Q: The target is bacterial DNA polymerase III subunit epsilon: MNKDLLRPCVEATGDSDELLELAAMRMPFGRYQGLLLIDLPEPYVVWFAKNGFPEGKLGRMLQTVYEIKVNGLEYLFDPLRK

The starting antibody Fv is: VH: QVQLVQSGAEVKKPGASVKVSCKASGYSSNPGSLNWMRQAPGQGLEWMGWIKFPNGKTTYADKFQGRVTFTLDTSISTAYMELSRLRSDDTAVYYCARRGYSLLLKLYKEIWGQGTLVTVSS VL: DVVMTQSPLSLPVTLGQPASISCRSSQSLDENNGLSELHWYLQKPGQSPQLLIYEVSKRASGVPDRFSGSGSGTDFTLKISRVEAEDVGVYYCMQHYGDFRTFGQGTKLEIK

This is the structural model for those sequences.
Amino acid sequence: MNKDLLRPCVEATGDSDELLELAAMRMPFGRYQGLLLIDLPEPYVVWFAKNGFPEGKLGRMLQTVYEIKVNGLEYLFDPLRK
Amino acid sequence: QVQLVQSGAEVKKPGASVKVSCKASGYSSNPGSLNWMRQAPGQGLEWMGWIKFPNGKTTYADKFQGRVTFTLDTSISTAYMELSRLRSDDTAVYYCARRGYSLLLKLYKEIWGQGTLVTVSS
Amino acid sequence: DVVMTQSPLSLPVTLGQPASISCRSSQSLDENNGLSELHWYLQKPGQSPQLLIYEVSKRASGVPDRFSGSGSGTDFTLKISRVEAEDVGVYYCMQHYGDFRTFGQGTKLEIK
Repeated sequence: MNKDLLRPCVEATGDSDELLELAAMRMPFGRYQGLLLIDLPEPYVVWFAKNGFPEGKLGRMLQTVYEIKVNGLEYLFDPLRK
Repeated sequence: QVQLVQSGAEVKKPGASVKVSCKASGYSSNPGSLNWMRQAPGQGLEWMGWIKFPNGKTTYADKFQGRVTFTLDTSISTAYMELSRLRSDDTAVYYCARRGYSLLLKLYKEIWGQGTLVTVSS
Repeated sequence: DVVMTQSPLSLPVTLGQPASISCRSSQSLDENNGLSELHWYLQKPGQSPQLLIYEVSKRASGVPDRFSGSGSGTDFTLKISRVEAEDVGVYYCMQHYGDFRTFGQGTKLEIK
């Protein structure tokens, strides 16, 4: 993951480095272990929203991925997909 | 604004049980966890465990395993903590707390109930 | 079983001066997968505790920038650049390791 590709998005949203941390974080367990959180399938992330996110930072980052997907903000990561 | 409002003070005898309620007032629909803490008079904070929304999964601190039970009644947005076989050293203020977080809204805070004094005395 | 040790336990400070509080964990809190974290709380007299710092160094919403946190591994520090009267109270560090949480024993900050 090249965090510099997300720099313009961070500046546009006014967020700290926390969005860059999200962009680099990988799923540590489960069916999608090793996949970037931002690349997780929407149904999987929605499942956490219905059943409870993990405790701590992982849970907060998964909640953010959920919010990005349900608010149609996935374009924030488009530089990484092309 | 979300607030956590706890039930009132209680006086119990050793060997009894106590059930403290914690009601979310205002908007709160996000999944998350509710933590329970206590604080004996003049002492520090002690974590008792958590219960997760909406599935009700619990984790209890080892010290309280077997004596404490957390439950939810989602229909009235209320969580409960029941502590059994009370002894005098269970005298404390009991707190519930929930974390509010949204990176996109730049929100990171914790909402604590006002505390419930439970006094265990003969 | 992670033990959190704070120092000092009592911290008298002159108004306007800096203050520093230490917290040491019995195990490293460096994260591989977001399962371990270090937070700071303030309990003002007669109030419920409030979150000040999460994830070592990030200020919670509404917390003044005179509060800062730092550290890694087993050693963590909360600093107040200029103590104000409203900063009086007991400061706790708190960690989570897996599903479990542990508070430090507290540091009472007083104006001398």

A: All structures and binding outcomes here are computed, with no experiment behind them.

Q: Numbering each chain sequentially, with H: for heavy, L: for light and target residues unprefixed, take H:N30S and H:P31A in CDR-H1. H:N30 has no stable contact; H:P31 rests against A49 and F53. Does this mutant attach better than the starting template?

A: No, it is predicted to attach about as before. The smaller alanine keeps only F53. The template stays, changing only when a mutant beats it.

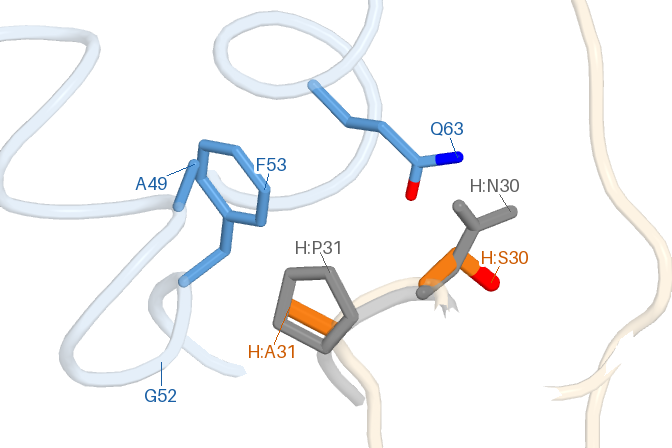
H:P31A and H:N30S near A49 and F53, with old side chains gray, new ones orange and target residues blue. Each close-up shows one of several predicted models, with close polar atoms joined by dashes; a bond that most other predictions lack is treated as absent in the text.

Q: In CDR-H3, H:L103 contacts E18, L19 and T64, and H:L104 contacts E67 and I68. Do H:L103N and H:L104N compromise recognition?

A: Yes, predicted recognition suffers, and no reliable placement emerges. Polar asparagines probably cover this helical surface poorly compared with hydrophobic leucines.

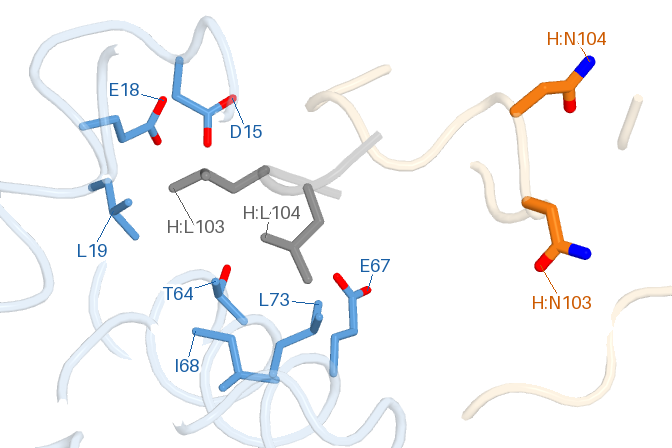
H:L103N and H:L104N overlaid on the template's pose, near L19, T64 and I68.

Q: H:K52 in CDR-H2 touches G52 and E55 and hydrogen-bonds to F53's backbone. H:Y101 in CDR-H3 lies against R60, its backbone bonding to Q63. H:K52Q with H:Y101R would impair recognition. True?

A: True, modelled recognition is impaired, and the pose is uncertain. Arginine beside R60 may be repelled, though losing the lysine could also matter.

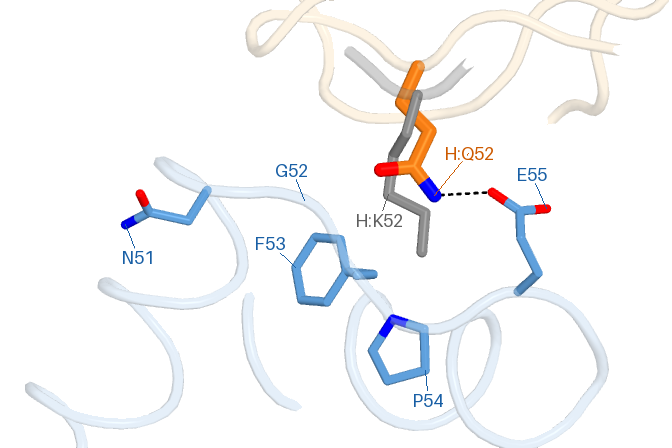
H:K52Q near G52, F53 and E55.

Q: H:P54 in CDR-H2 meets K50 and N51; L:H96 in CDR-L3 meets E55. True or false: H:P54N with L:H96N would favor binding.

A: False; predicted binding is essentially unaffected. H:N54 hydrogen-bonds to N51's backbone, while L:N96 grazes G56. Elsewhere L:L35 gains contacts and H:P31 loses them, so the effects may cancel.

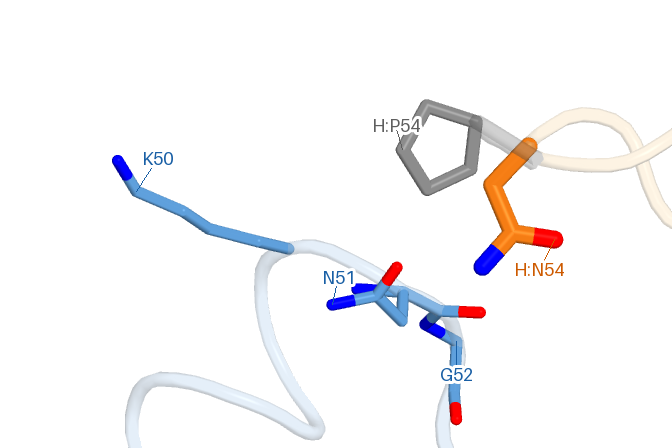
H:P54N near K50 and N51.

Q: H:Y101 leans on R60, and H:K106 in the same loop skims T13 and D15. Can H:Y101F with H:K106R out-bind the template?

A: No, it ties in the prediction. Both replacements keep those contacts, suggesting that the tyrosine hydroxyl is dispensable.

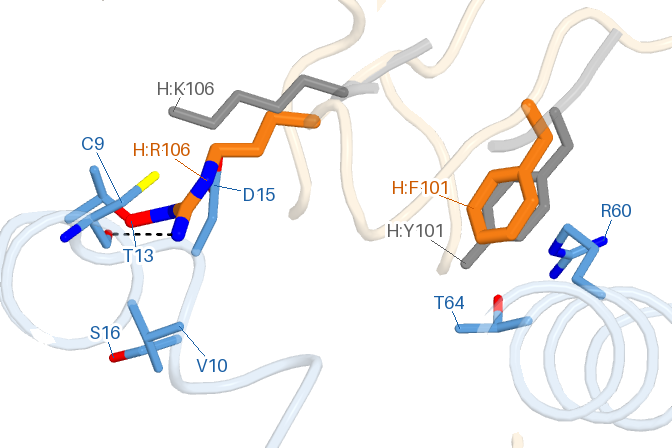
H:Y101F and H:K106R near R60, T13 and D15.

Q: H:S102 hydrogen-bonds to E67; L:E31 in CDR-L1 has no lasting partner. I need a binder at least as good as the template. Does H:S102H with L:E31W clear that bar?

A: No, it is predicted to fall far short, without a dependable pose. Either bulkier side chain might crowd the interface.

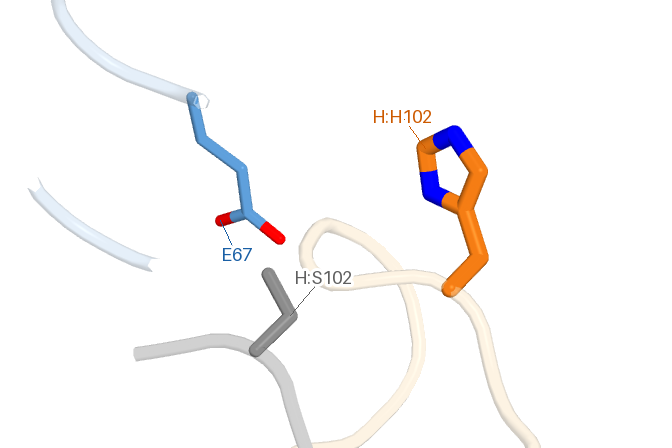
H:S102H overlaid on the template's pose, near E67.

Q: H:P31 touches A49 and F53, and H:P54 touches K50 and N51. After H:P31F and H:P54V, does the binder attach better?

A: Yes, it is predicted to, and this becomes the template. H:F31 keeps both neighbors and reaches Q63 and Y66, while H:V54 retains K50. The ring plausibly fills out an aromatic patch, outweighing the lost H:S102 bond to E67, though neither edit is tested alone.

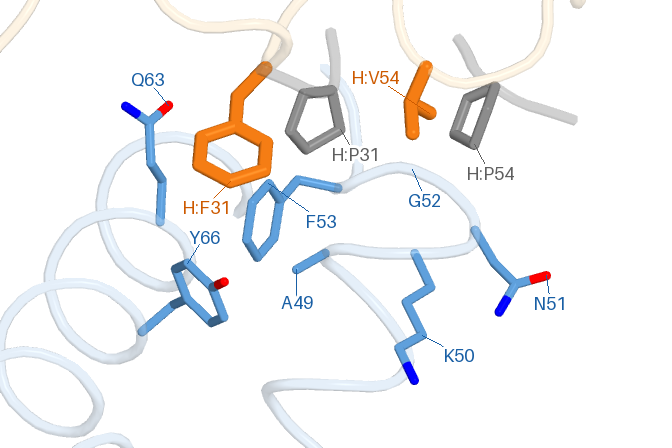
H:P31F and H:P54V near K50, F53, Q63 and Y66.

Q: H:Y101 sits against R60, and L:R101 in CDR-L3 forms a salt bridge with E55. Do H:Y101L and L:R101K compromise recognition?

A: Yes, computed recognition weakens. Leucine finds no steady partner, and lysine hardly reaches E55. A flat ring may suit R60 better, but the missing bridge could also contribute.

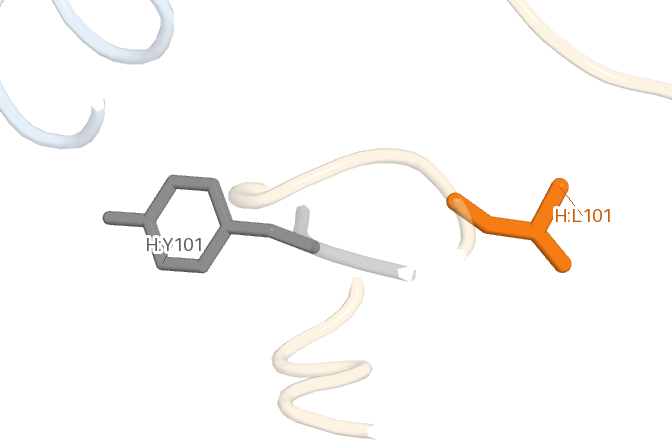
H:Y101L, with the old binder overlaid on the new pose and no target residue close enough to draw.

Q: In CDR-H3, H:R99 is near the similarly charged R60, H:Y101 touches R60, and H:K106 now contacts T13 and bonds to G14's backbone. H:R99K, H:Y101H and H:K106R would impair recognition. True?

A: True, according to the prediction. All three replacements make only glancing contact, and H:Y108 loses its hydrogen bond to R60. The loop seems to sit more loosely.

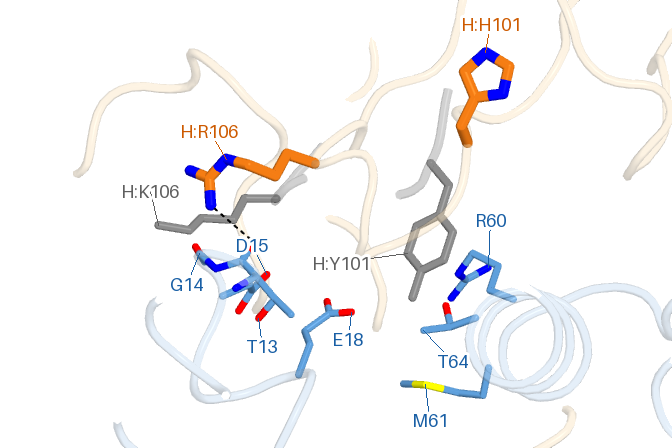
H:K106R and H:Y101H near T13, G14 and R60.

Q: H:L104 touches I68, L:E55 in CDR-L2 forms salt bridges with K57 and R60, and L:H96 touches the target's E55. True or false: H:L104K, L:E55T and L:H96I would favor binding.

A: False; they strongly disfavor predicted binding, leaving no trustworthy pose. Removing the bridges and putting a charge beside I68 are both plausible causes.

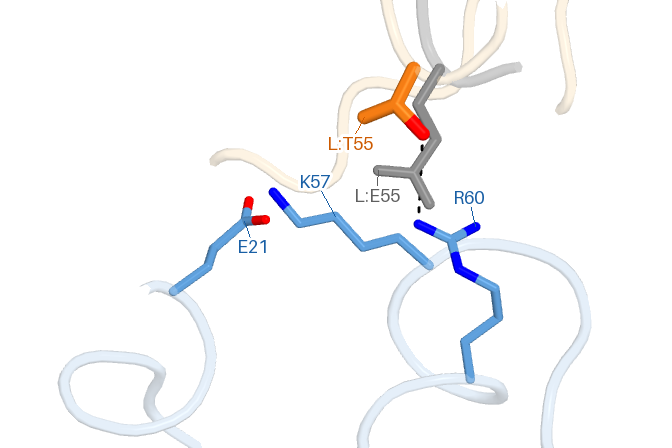
L:E55T near E21, K57 and R60.

Q: L:G34 in CDR-L1 currently lacks a stable contact, and L:H96 touches E55. Can L:G34L with L:H96Q out-bind the template?

A: Yes, the prediction says it can, and both edits carry forward. L:L34 nestles against M25, P28, K57 and L58, while L:Q96 brushes E55 and G56. L:N32 also gains a backbone hydrogen bond to K57. Added hydrophobic contact is a likely contributor.

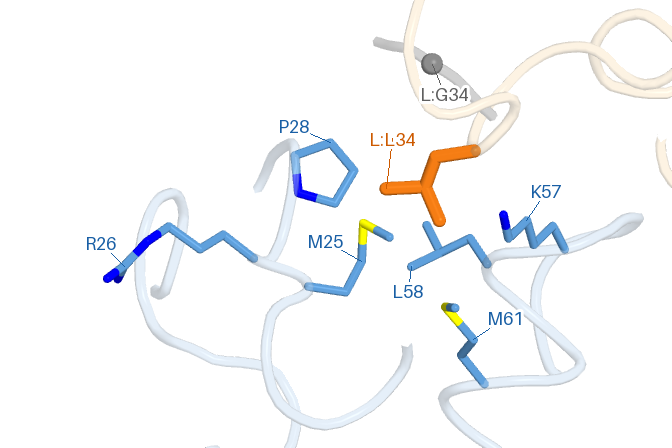
L:G34L near M25, P28, K57 and L58, with the old binder overlaid on the new pose.

Q: H:G100 in CDR-H3 and L:R101 have no steady partners in this template; H:Y101 meets R60. Is a mutant with H:G100I, H:Y101F and L:R101Y at least as good?

A: Yes, it surpasses the template in predicted binding and replaces it. L:Y101 lies against E55 and hydrogen-bonds to it, H:F101 keeps R60, and H:I100 has no stable contact. The new tyrosine may explain the gain, although isoleucine could help shape its loop.

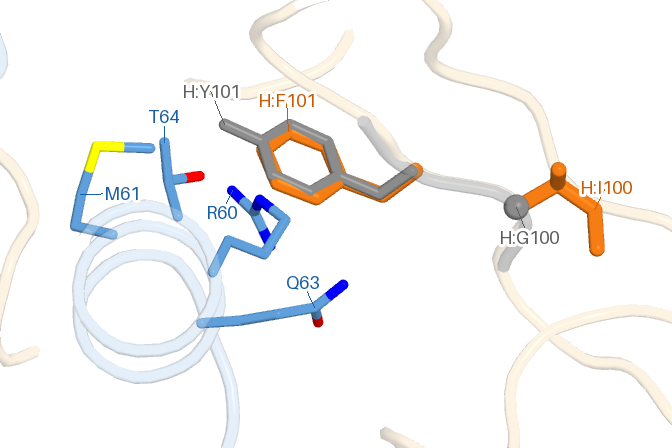
H:Y101F and H:G100I near R60, M61 and Q63.

Q: H:L105 in CDR-H3 contacts M1, L6 and C9, and L:Q96 contacts G56. After H:L105Y and L:Q96H, does the binder attach better?

A: No, modelled attachment is about the same. Tyrosine bonds to the backbone of L5, L6 and R7, and histidine returns to E55. These look like even trades.

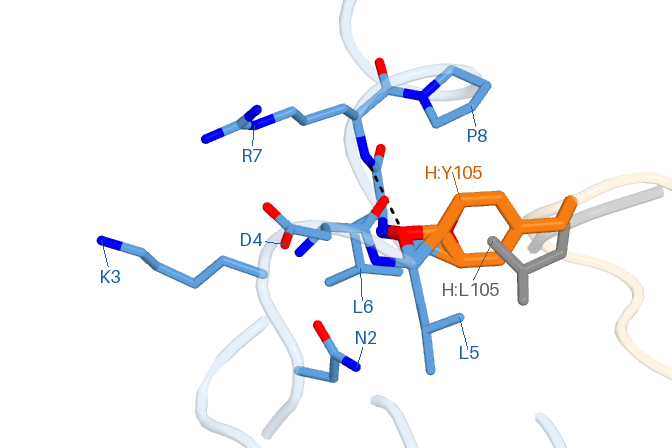
H:L105Y near L5, L6, R7 and P8.

Q: H:S33 in CDR-H1 hydrogen-bonds to E55, H:Y108 in CDR-H3 hydrogen-bonds to R60, and L:K58 in CDR-L2 pairs with E21. Do H:S33I, H:Y108F and L:K58N compromise recognition?

A: Yes, predicted recognition is compromised. H:I33 and H:F108 keep their neighbors without the hydrogen bonds, L:N58 disengages, and H:K52 loses a salt bridge to E55. Nonpolar contact apparently cannot replace these polar links.

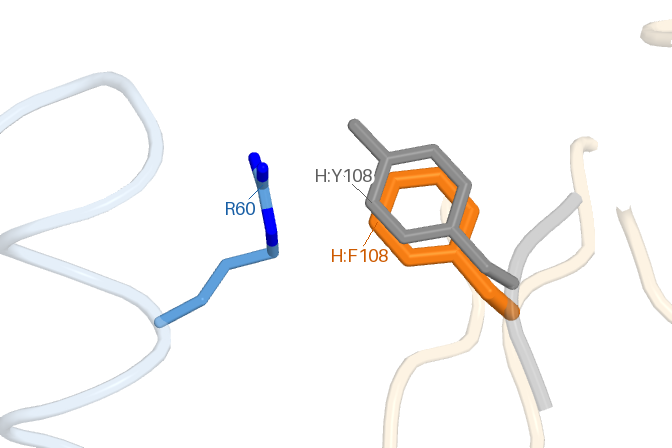
H:Y108F beside R60.

Q: H:F101 touches R60, while L:E55 bridges K57 and R60 but sits near the acidic E21. H:F101M with L:E55R would impair recognition. True?

A: True, and the predicted loss is large. Methionine still touches R60. L:R55 pairs with E18 and E21 but brings positive charge beside K57 and R60, which probably costs more than the new bridges return.

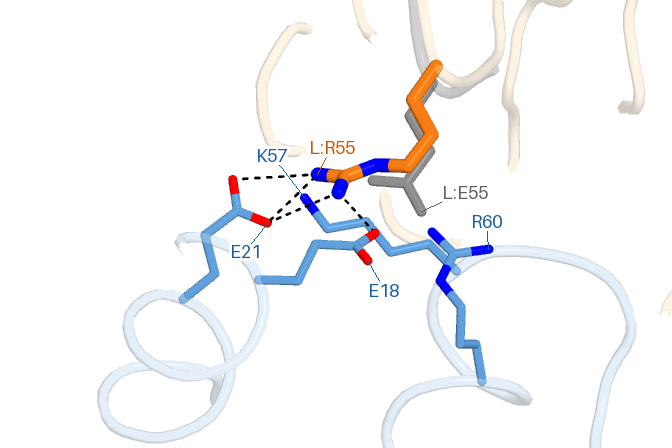
L:E55R among E18, E21, K57 and R60.

Q: H:S29 in CDR-H1 has no stable contact, H:F31 meets A49, F53, Q63 and Y66, and L:E55 bridges K57 and R60. True or false: H:S29Y, H:F31H and L:E55K would favor binding.

A: False; computed binding is far worse. H:Y29 finds no partner, and H:H31 loses Q63. L:K55 pairs with E21 in place of L:K58 but faces K57 and R60, again suggesting repulsion.

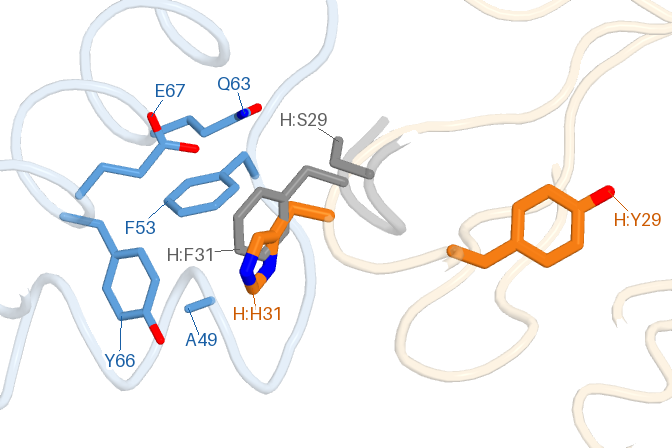
H:F31H and H:S29Y near A49, F53, Q63 and Y66.

Q: L:L34 contacts M25, K57 and L58. L:E37, also in CDR-L1, bonds to K57's backbone and pairs with R60, and L:E55 bridges K57 and R60. Can L:L34Y, L:E37A and L:E55R together out-bind the template?

A: No, the mutant is predicted to fall far short, with no convincing placement. Removing both acidic partners of R60 is a likely cause, and tyrosine may also fit poorly.

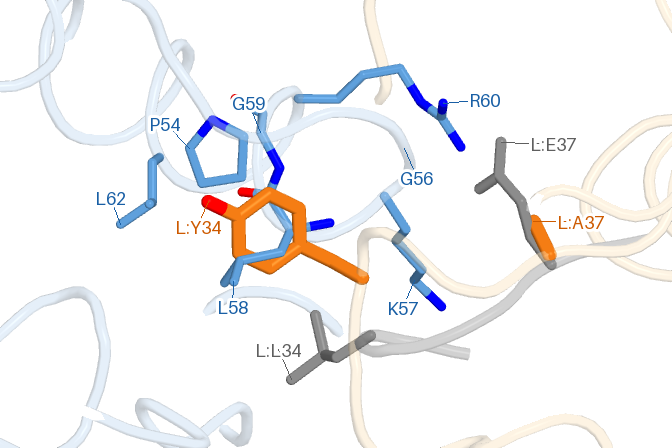
L:L34Y and L:E37A overlaid on the template's pose, near K57, L58 and R60.

Q: Which design comes out best?

A: The one carrying H:P31F, H:P54V, H:G100I, H:Y101F, L:G34L, L:H96Q and L:R101Y. Its predicted binding is far better than the start's, with moderate confidence in the interface. Its sequence is: VH: QVQLVQSGAEVKKPGASVKVSCKASGYSSNFGSLNWMRQAPGQGLEWMGWIKFVNGKTTYADKFQGRVTFTLDTSISTAYMELSRLRSDDTAVYYCARRIFSLLLKLYKEIWGQGTLVTVSS VL: DVVMTQSPLSLPVTLGQPASISCRSSQSLDENNLLSELHWYLQKPGQSPQLLIYEVSKRASGVPDRFSGSGSGTDFTLKISRVEAEDVGVYYCMQQYGDFYTFGQGTKLEIK

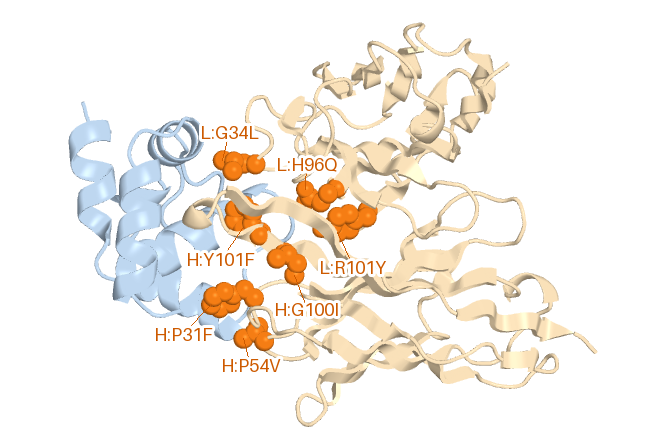
The final complex, with the target pale blue, the binder pale orange and side chains that differ from the start as orange spheres.

Q: What does this target want from a binder?

A: Because the edits come in groups, individual roles are inferred. The predictions favor acids at L:37 and L:55 facing K57 and R60, with phenylalanine or tyrosine at H:101 and tyrosine at H:108 against R60. Around the target's E55, they favor hydrogen-bond donors: H:S33, H:K52 and L:Y101.

They also favor hydrophobic coverage, with phenylalanine at H:31 by F53 and Y66, leucine at L:34 by M25 and L58, and leucines at H:103 and H:104 against the helices. H:54, H:105 and L:96 appear more tolerant. They disfavor mutants that put positive charge at L:55, make the H:103 and H:104 pair polar, add bulk at both H:102 and L:31, or strip the polar links to E55 and R60.